# Nanobody replacements against an antibiotic biosynthesis monooxygenase

The target is an antibiotic biosynthesis monooxygenase from Pseudomonadota.

Target sequence: MTHLIAIAATARAKANRSEELGAAFMALVAPSRAEPGSIVYELHRSTQDADLWMVYEVWASQEAFDAHLATAHLQAFLGRAPELVEGDIDIQPFVPLTRAP

The binder is a 126-residue nanobody, starting from: QVQLVESGGGLVQAGGSLRLSCAASGRTRSRNIVGWFRQAPGKEREIVGAILTVSTKAYYADSVRGRVTISRDYAQNTVYLQMNSLKPEDTAVYYCAAARSLILLKGLSPEDMDYWGQGTQVTVSS

The two are predicted to dock like this:
């Protein structure tokens, strides 16, 4: 049985950098959705805090997520993140319990 | 706020193997990077290898490549360093360290790490 992996990745923009952070996240969406094993890749912005952004992801396997971390598009984003993100990007992995195959 | 405890150090003969453990305690949030560093007498602390905690992929320093493996036990919140084909020059205090930043593993230095363990001595005799 294949084990899906869900990811909640949360980042808070530095002062006056929220639109730029959002654009950087948006640039990840299409390339990430095109990756083998990408099932869900959805960008969100908090309705209560305009600086808070979240990506909800579902990957077909740990191997698929590991490959995602090595892609040029994600690596480029991570190289820019220190300029755009306040503190750290928070990444929390989950096992989807209710998602149908 | 994160507590890291190394174990598994000791005396081992050259050519032997040793498995170090790094247990996190204190009910911490996700650590994005866990790394192993070592410091030999009279030398500066140097990276041995590191892993992203949400990944199975690890980075290894050239000096140990092919002889060490980093792995995880998610159930016990523990990271391991398996060392094989040990040499006298591997004698050092080995430290576990963690960082919350999601950054590239290549080029990690001690200054990039947020939390440190107390270290465990590994002595390799000829």

The target site combines helical residues Gln62, Phe65, Asp66, Leu69, Gln75, Ala76, Leu78 and Gly79 with loop residues Asp88 and Ile89 and strand residue Ile91. Numbering is sequential along each chain and follows no antibody scheme. All structures and binding outcomes here are computed, not measured.

At the start, the binder's CDR2 loop places Val54 against target Phe65, Ile91 and Pro93, while its Ser55 and Thr56 hydrogen-bond to target Asp66. In CDR3, Arg100 and Ser101 engage target Asp88, and Leu102 rests on a hydrophobic patch. Each candidate is compared with its parent sequence, the best design up to that point.

## 1. V54I/I103L

Binder Val54 makes a backbone hydrogen bond to target Gln62 alongside its hydrophobic contacts, while Ile103 in CDR3 has no consistent partner. Predicted binding after V54I/I103L is on par with that of the parent sequence, which is retained.

Ile54 keeps the hydrogen bond and trades target Pro93 for Leu69, and Leu103 remains unengaged. The patch appears to accept either branched side chain at position 54.

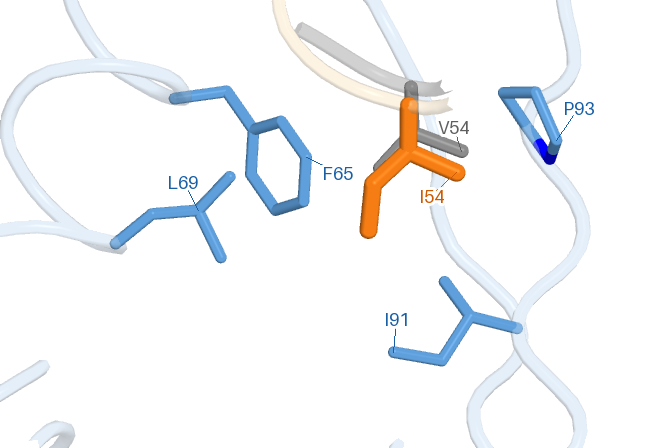
V54I beside target Phe65, Leu69, Ile91 and Pro93, with the old side chain gray, the new one orange and target residues blue. Each close-up shows one of several predicted models, with close polar atoms joined by dashes; the text follows the consensus of the predictions, so the two can differ.

## 2. R31I/N32Q/S109G

In CDR1, Asn32 hydrogen-bonds to the backbone of target Ile89. Neighboring Arg31 and CDR3 Ser109 make no lasting contact. The computed verdict on R31I/N32Q/S109G is neutral, and the parent sequence stands.

Gln32 only brushes target Ile89, Asp90 and Ile91, and the other two positions stay uninvolved. The lost hydrogen bond seems to matter little in this setting.

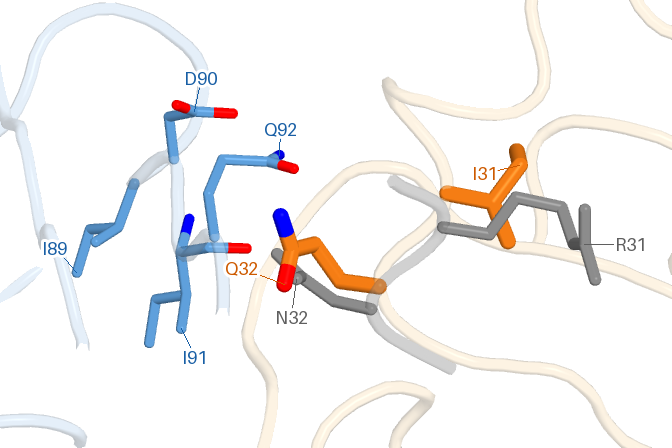
N32Q and R31I with target Ile89, Asp90, Ile91 and Gln92.

## 3. L52Y/V54I/K57T

All three replacements fall in CDR2, where Leu52 grazes target Leu69, Val54 sits on its hydrophobic patch and Lys57 just reaches target Asp66. The prediction is that L52Y/V54I/K57T favors complex formation, so it becomes the parent sequence.

Tyr52 now lies against target Leu69 and Thr57 against Asp66, while binder Leu104 gains contact with target Gln75. Ile54 keeps valine's partners. The larger aromatic ring and compact threonine plausibly fit the helical surface more closely, though neither is tested alone.

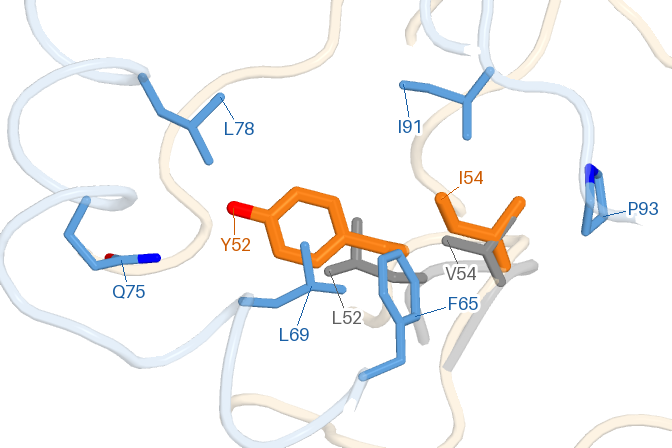
V54I and L52Y with target Phe65, Leu69, Gln75 and Ile91.

## 4. R31I/I54V/I103L

Binder Arg31 has no regular partner, Ile54 contacts target Gln62, Phe65, Ile91 and Pro93, and binder Ile103 skims target Pro82. The predicted affinity flag for R31I/I54V/I103L is flat, and nothing is carried forward.

Val54 reproduces the isoleucine contacts, Ile31 stays free, and Leu103 lightly touches target Leu78 and Pro82. Valine and isoleucine again look interchangeable at position 54.

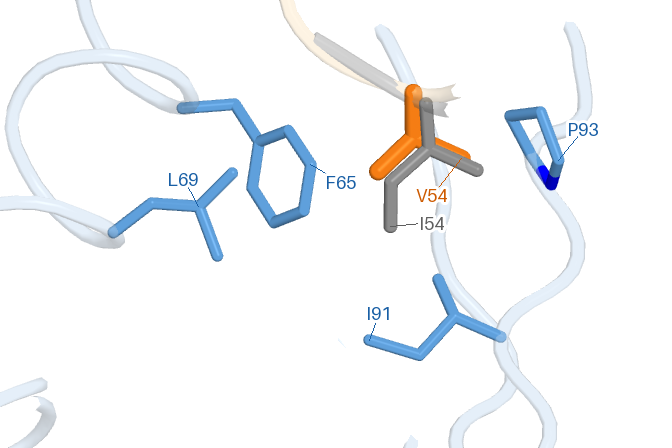
I54V with target Phe65, Leu69, Ile91 and Pro93.

## 5. R29N/I103L/L104F

Arg29 in CDR1 leans on target Gln92. In CDR3, Ile103 skims target Pro82 and Leu104 covers target Gln75 and Gly79. In the modelled complex, R29N/I103L/L104F binds less favorably than the parent sequence and is dropped.

The variant has no reliable placement from which to read contacts. Since I103L appears in neutral candidates, the likelier causes are the shorter side chain at 29 or a rigid phenyl ring crowding the target helix.

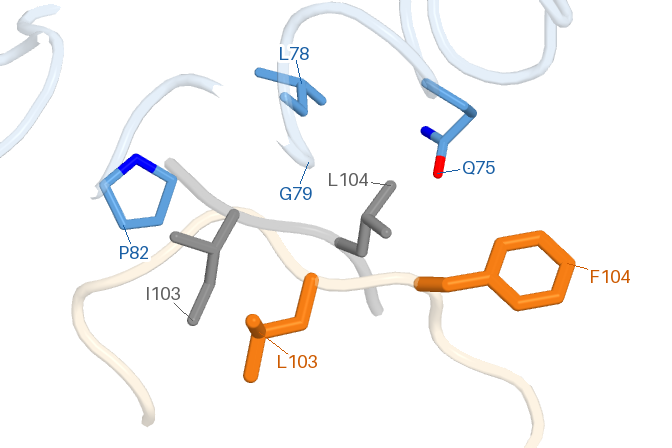
L104F and I103L with target Gln75, Leu78, Gly79 and Pro82.

## 6. S55R/L102I

Binder Ser55 hydrogen-bonds to target Asp66, and binder Leu102 nestles among target Leu78, Ile89 and Ile91. In silico, the affinity of S55R/L102I declines sharply relative to the parent sequence, which is kept.

The binding geometry is uncertain. Arginine could complement the aspartate's charge but may be too long for a serine's place. Isoleucine branches closer to the backbone than leucine and may fit the patch poorly. Either could account for the loss.

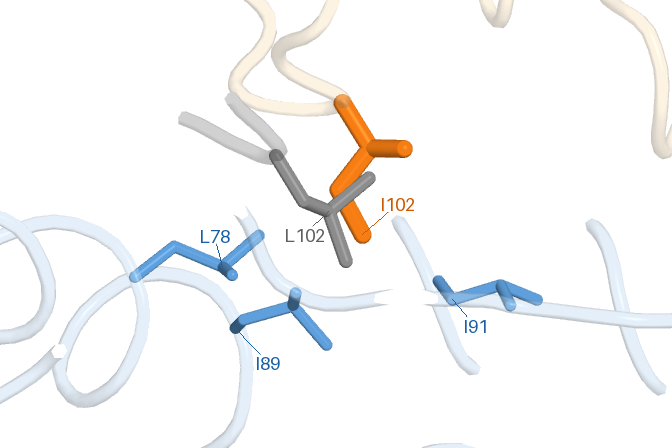
L102I with target Leu78, Ile89 and Ile91.

## 7. L104R/K106G/E111S/M113F

Of these CDR3 residues, only Leu104 has steady partners, target Gln75 and Gly79. Predicted binding after L104R/K106G/E111S/M113F is better than that of the parent sequence, and all four replacements are adopted.

Arg104 lies along target Leu78 and Gly79, Gly106 grazes target Gln75, and Ser111 and Phe113 stay off the interface. CDR2 adjusts too: Tyr52 gains a hydrogen bond to target Gln75, and Thr57 gains one to the backbone of target Asp66. Binder Ser55 exchanges its hydrogen bond for simple contact, Asn32 loses its bond to target Ile89, and Thr56 leaves target Gln62.

Arginine's long aliphatic stem can stand in for leucine, and glycine may let the loop settle differently. The gain belongs to the set as a whole.

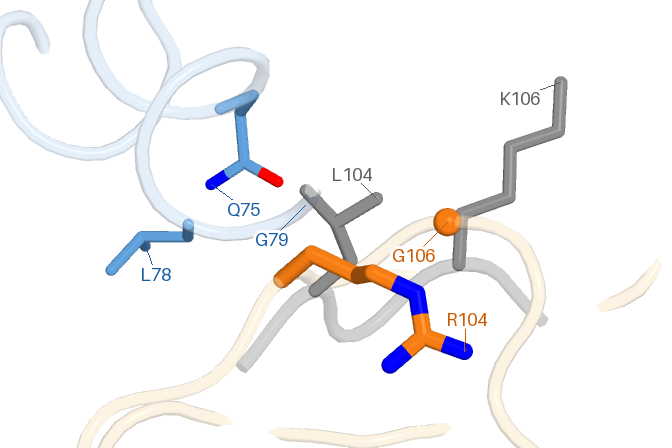
L104R and K106G with target Gln75, Leu78 and Gly79.

## 8. Y52V/I54V

Binder Tyr52 bridges target Leu69 and Gln75, while Ile54 holds target Gln62 and the patch around Phe65. The computed verdict on Y52V/I54V is a large loss, so the parent sequence stays.

No dependable complex emerges. Because I54V is tolerated in candidate 4, suspicion falls on Y52V. Valine has neither the ring's reach nor a hydroxyl to offer target Gln75.

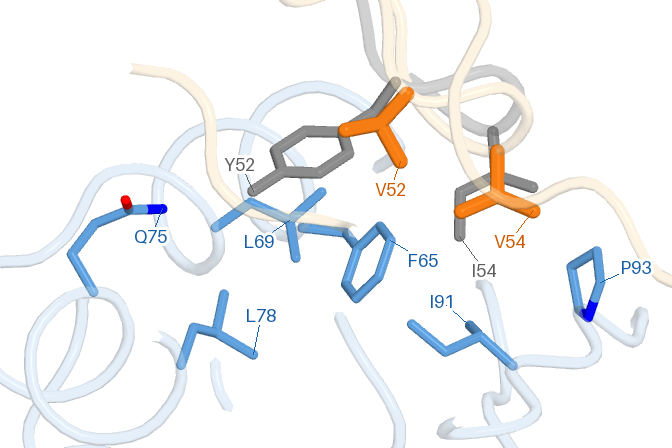
I54V and Y52V with target Phe65, Leu69, Gln75 and Ile91.

## 9. R100N/L102I/L105S

In CDR3, Arg100 forms a salt bridge with target Asp88. Leu102 fills its patch and shares a backbone hydrogen bond with target Ile89, while Leu105 rests on target Gln75 and bonds to it through its own backbone. R100N/L102I/L105S is predicted to strongly disfavor complex formation and is set aside.

The new contacts cannot be assigned. The set removes a charge, reshapes one hydrophobic side chain and shrinks another, any of which could matter. L102I now features in two large losses, though never alone.

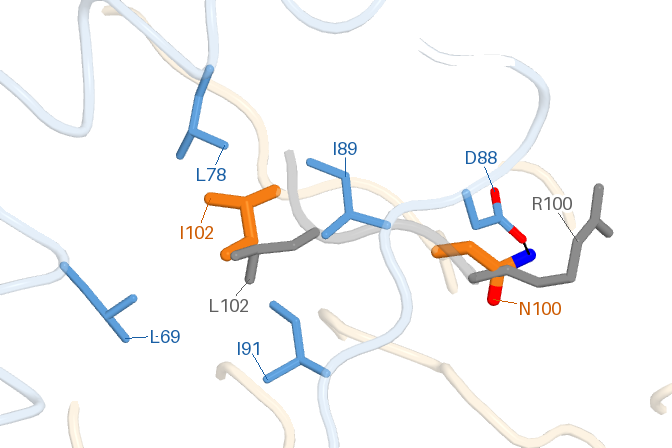
L102I and R100N with target Leu78, Asp88, Ile89 and Ile91.

## 10. R31I/Y52K/I54V/I103L

Binder Tyr52 spans target Leu69 and Gln75, and Ile54 occupies the patch around target Phe65. Binder Arg31 is free, and Ile103 just meets target Leu78. The predicted affinity flag for R31I/Y52K/I54V/I103L is sharply down, and the parent sequence is unchanged.

The model cannot place this variant with confidence. The other three replacements are neutral together in candidate 4, albeit on an earlier parent, which points to Y52K. Lysine has length, but apparently cannot substitute for a flat ring tipped with a hydroxyl.

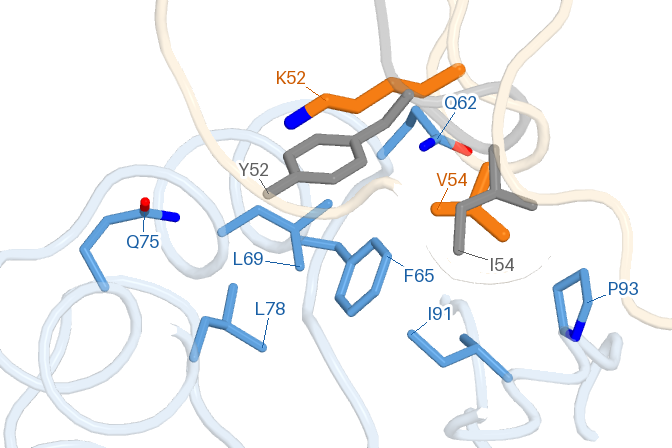
I54V and Y52K with target Gln62, Phe65, Leu69 and Gln75.

## 11. T57D/L102F/L105D/G106S

Binder Thr57 bonds to the backbone of target Asp66 and touches Ala70. Binder Leu102 sits among target Leu78, Ile89 and Ile91, while Leu105 and, faintly, Gly106 meet target Gln75. In the modelled complex, T57D/L102F/L105D/G106S binds far less favorably than the parent sequence and is discarded.

Without a trustworthy pose, the reasons are tentative. Asp57 may repel target Asp66, Phe102 may overfill its patch, and Asp105 gives up a nonpolar surface.

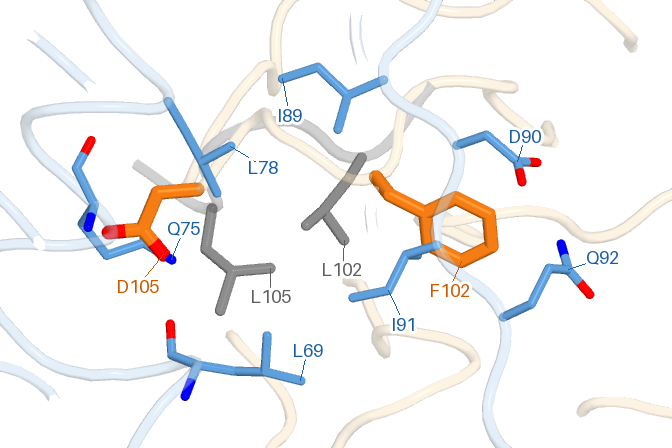
L102F and L105D, laid onto the parent's pose, with target Gln75, Leu78, Ile89 and Ile91.

## 12. N32Q/I33T/I103L

Binder Asn32 now only brushes target Ile89, Asp90 and Ile91. Its CDR1 neighbor Ile33 has no stable contact, and Ile103 grazes target Leu78. In silico, the affinity of N32Q/I33T/I103L improves over the parent sequence, which it replaces.

Gln32 hydrogen-bonds to the backbone of target Ile89, while Thr33 and Leu103 add no contacts. Binder Ser55 and Ser101 regain hydrogen bonds to target Asp66 and Asp88, respectively. Ile54 loses target Pro93, and Thr57 loses its bond to the target backbone.

Glutamine's extra length may help here, but it forms no such bond in candidate 2. Any benefit probably depends on the accompanying or earlier replacements.

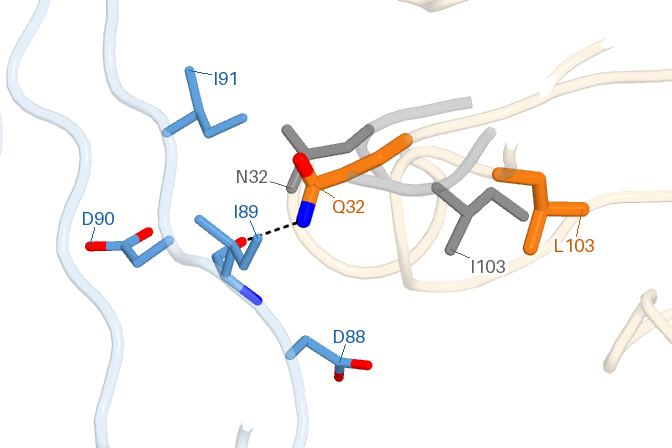
N32Q and I103L with target Asp88, Ile89, Asp90 and Ile91.

## 13. Y52F/I54V/S55K/L105I

Binder Tyr52 and Leu105 both hydrogen-bond to target Gln75, and Ser55 to target Asp66. Binder Ile54 covers target Phe65, Leu69 and Ile91. Predicted binding after Y52F/I54V/S55K/L105I is far worse than that of the parent sequence, which is retained.

The complex is too uncertain to interpret directly. Phe52 lacks the hydroxyl, Ile105 shifts a branch point, and Lys55 repeats the long cationic side chain of candidate 6. Their effects cannot be separated.

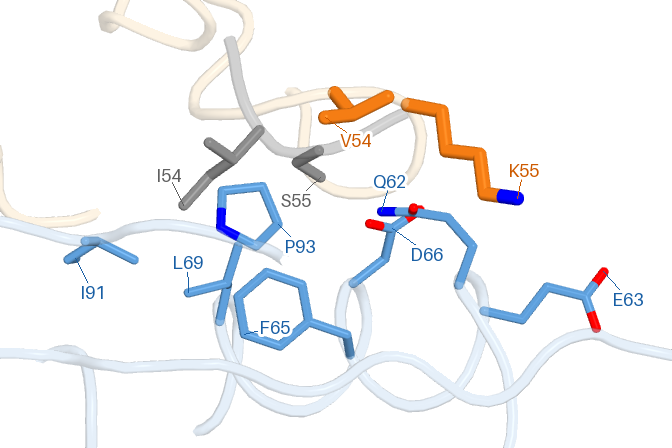
I54V and S55K, laid onto the parent's pose, with target Gln62, Glu63, Phe65 and Asp66.

## 14. R31I/A58P

Neither Arg31 in CDR1 nor Ala58 in CDR2 holds a steady contact with the target. The computed verdict on R31I/A58P is a gain, and both replacements enter the parent sequence.

The new residues also stay off the target, but adjacent Thr57 gains backbone and side-chain hydrogen bonds to target Asp66. Proline restricts the backbone and may hold CDR2 in a suitable shape. R31I brings no evident gain in earlier candidates, although a contribution here is not excluded.

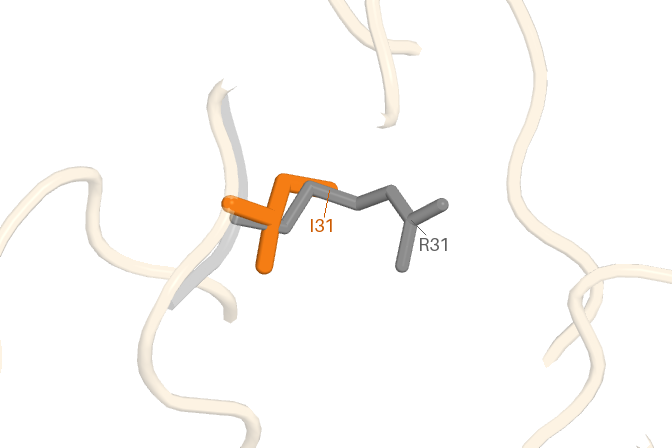
R31I, with no target residue close enough to be drawn.

## 15. T57H/L103Y

Binder Thr57 presses against target Asp66 and hydrogen-bonds to it, while Leu103 makes marginal contact with target Leu78. T57H/L103Y is expected to disfavor complex formation and is not carried forward.

His57 still touches target Asp66 but loses the hydrogen bonds, and Tyr103 settles on target Pro82. The added ring contact apparently fails to repay the lost polar interactions.

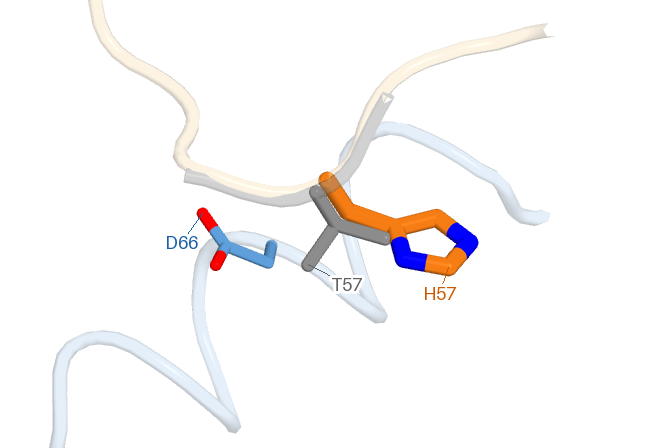
T57H with target Asp66.

## 16. S55R/T56V/S101G/L105F

Binder Ser55 and Thr56 hydrogen-bond to target Asp66, with Thr56 also touching target Gln62. In CDR3, Ser101 bonds to target Asp88 and Leu105 engages target Gln75. The predicted affinity flag for S55R/T56V/S101G/L105F is steeply down, and the parent sequence stands.

No credible pose results. The set strips hydroxyls facing both target aspartates and adds bulk at 55 and 105, which plausibly unsettles CDR2 and CDR3 together.

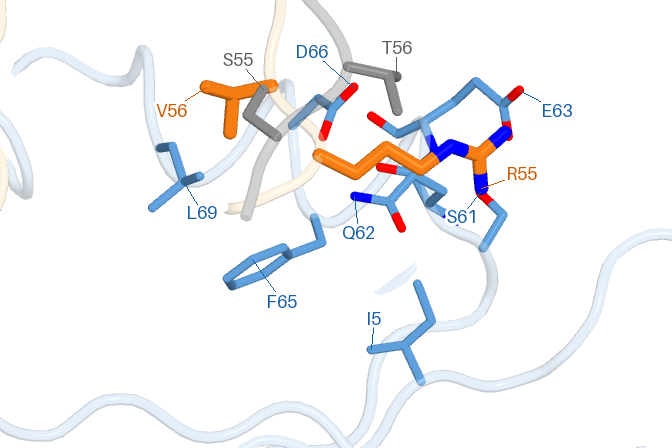
S55R and T56V, laid onto the parent's pose, with target Gln62, Glu63, Phe65 and Asp66.

## The resulting design and what the target favors

The best design overall is candidate 14, which accumulates R31I/N32Q/I33T/L52Y/V54I/K57T/A58P/I103L/L104R/K106G/E111S/M113F. It is predicted to bind far better than the starting nanobody, with a confidently modelled interface.

Final sequence: QVQLVESGGGLVQAGGSLRLSCAASGRTRSIQTVGWFRQAPGKEREIVGAIYTISTTPYYADSVRGRVTISRDYAQNTVYLQMNSLKPEDTAVYYCAAARSLLRLGGLSPSDFDYWGQGTQVTVSS

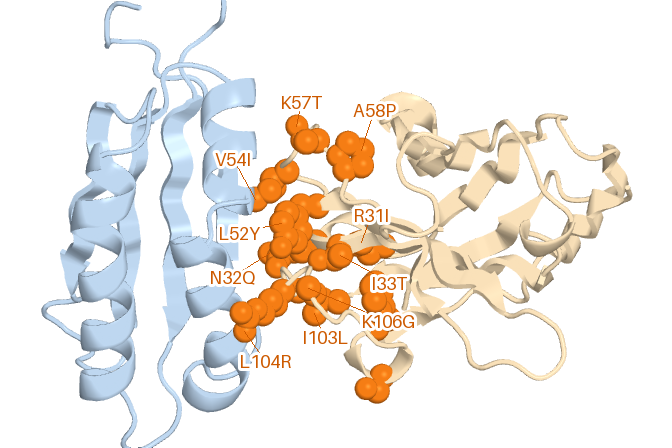
The whole final complex, with the target pale blue, the binder pale orange and side chains that differ from the start as orange spheres.

The predictions favor small hydroxyl-bearing residues at the target's aspartates: binder Ser55, Thr56 and Thr57 around Asp66, and binder Ser101 at Asp88. Proline at 58 may support this arrangement indirectly, and Gln32 adds a hydrogen bond to the backbone of target Ile89.

On the nonpolar surface, shape appears to count. The favored binder has tyrosine at 52 spanning target Leu69 and Gln75, isoleucine or valine at 54 over target Phe65 and Ile91, and leucine at 102 against target Leu78 and Ile91. Binder Arg104 and Leu105 cover the target helix around Gln75. Arg100 is retained, though its earlier salt bridge is not among the final contacts. Binder positions 31 and 103 tolerate some variation.

The predictions argue most directly against valine or lysine at 52. With less certainty, since the replacements come in groups, they also disfavor long cations at 55, aspartate or histidine at 57, isoleucine or phenylalanine at 102, phenylalanine at 104, and giving up Leu105 or the hydroxyls at 56 and 101.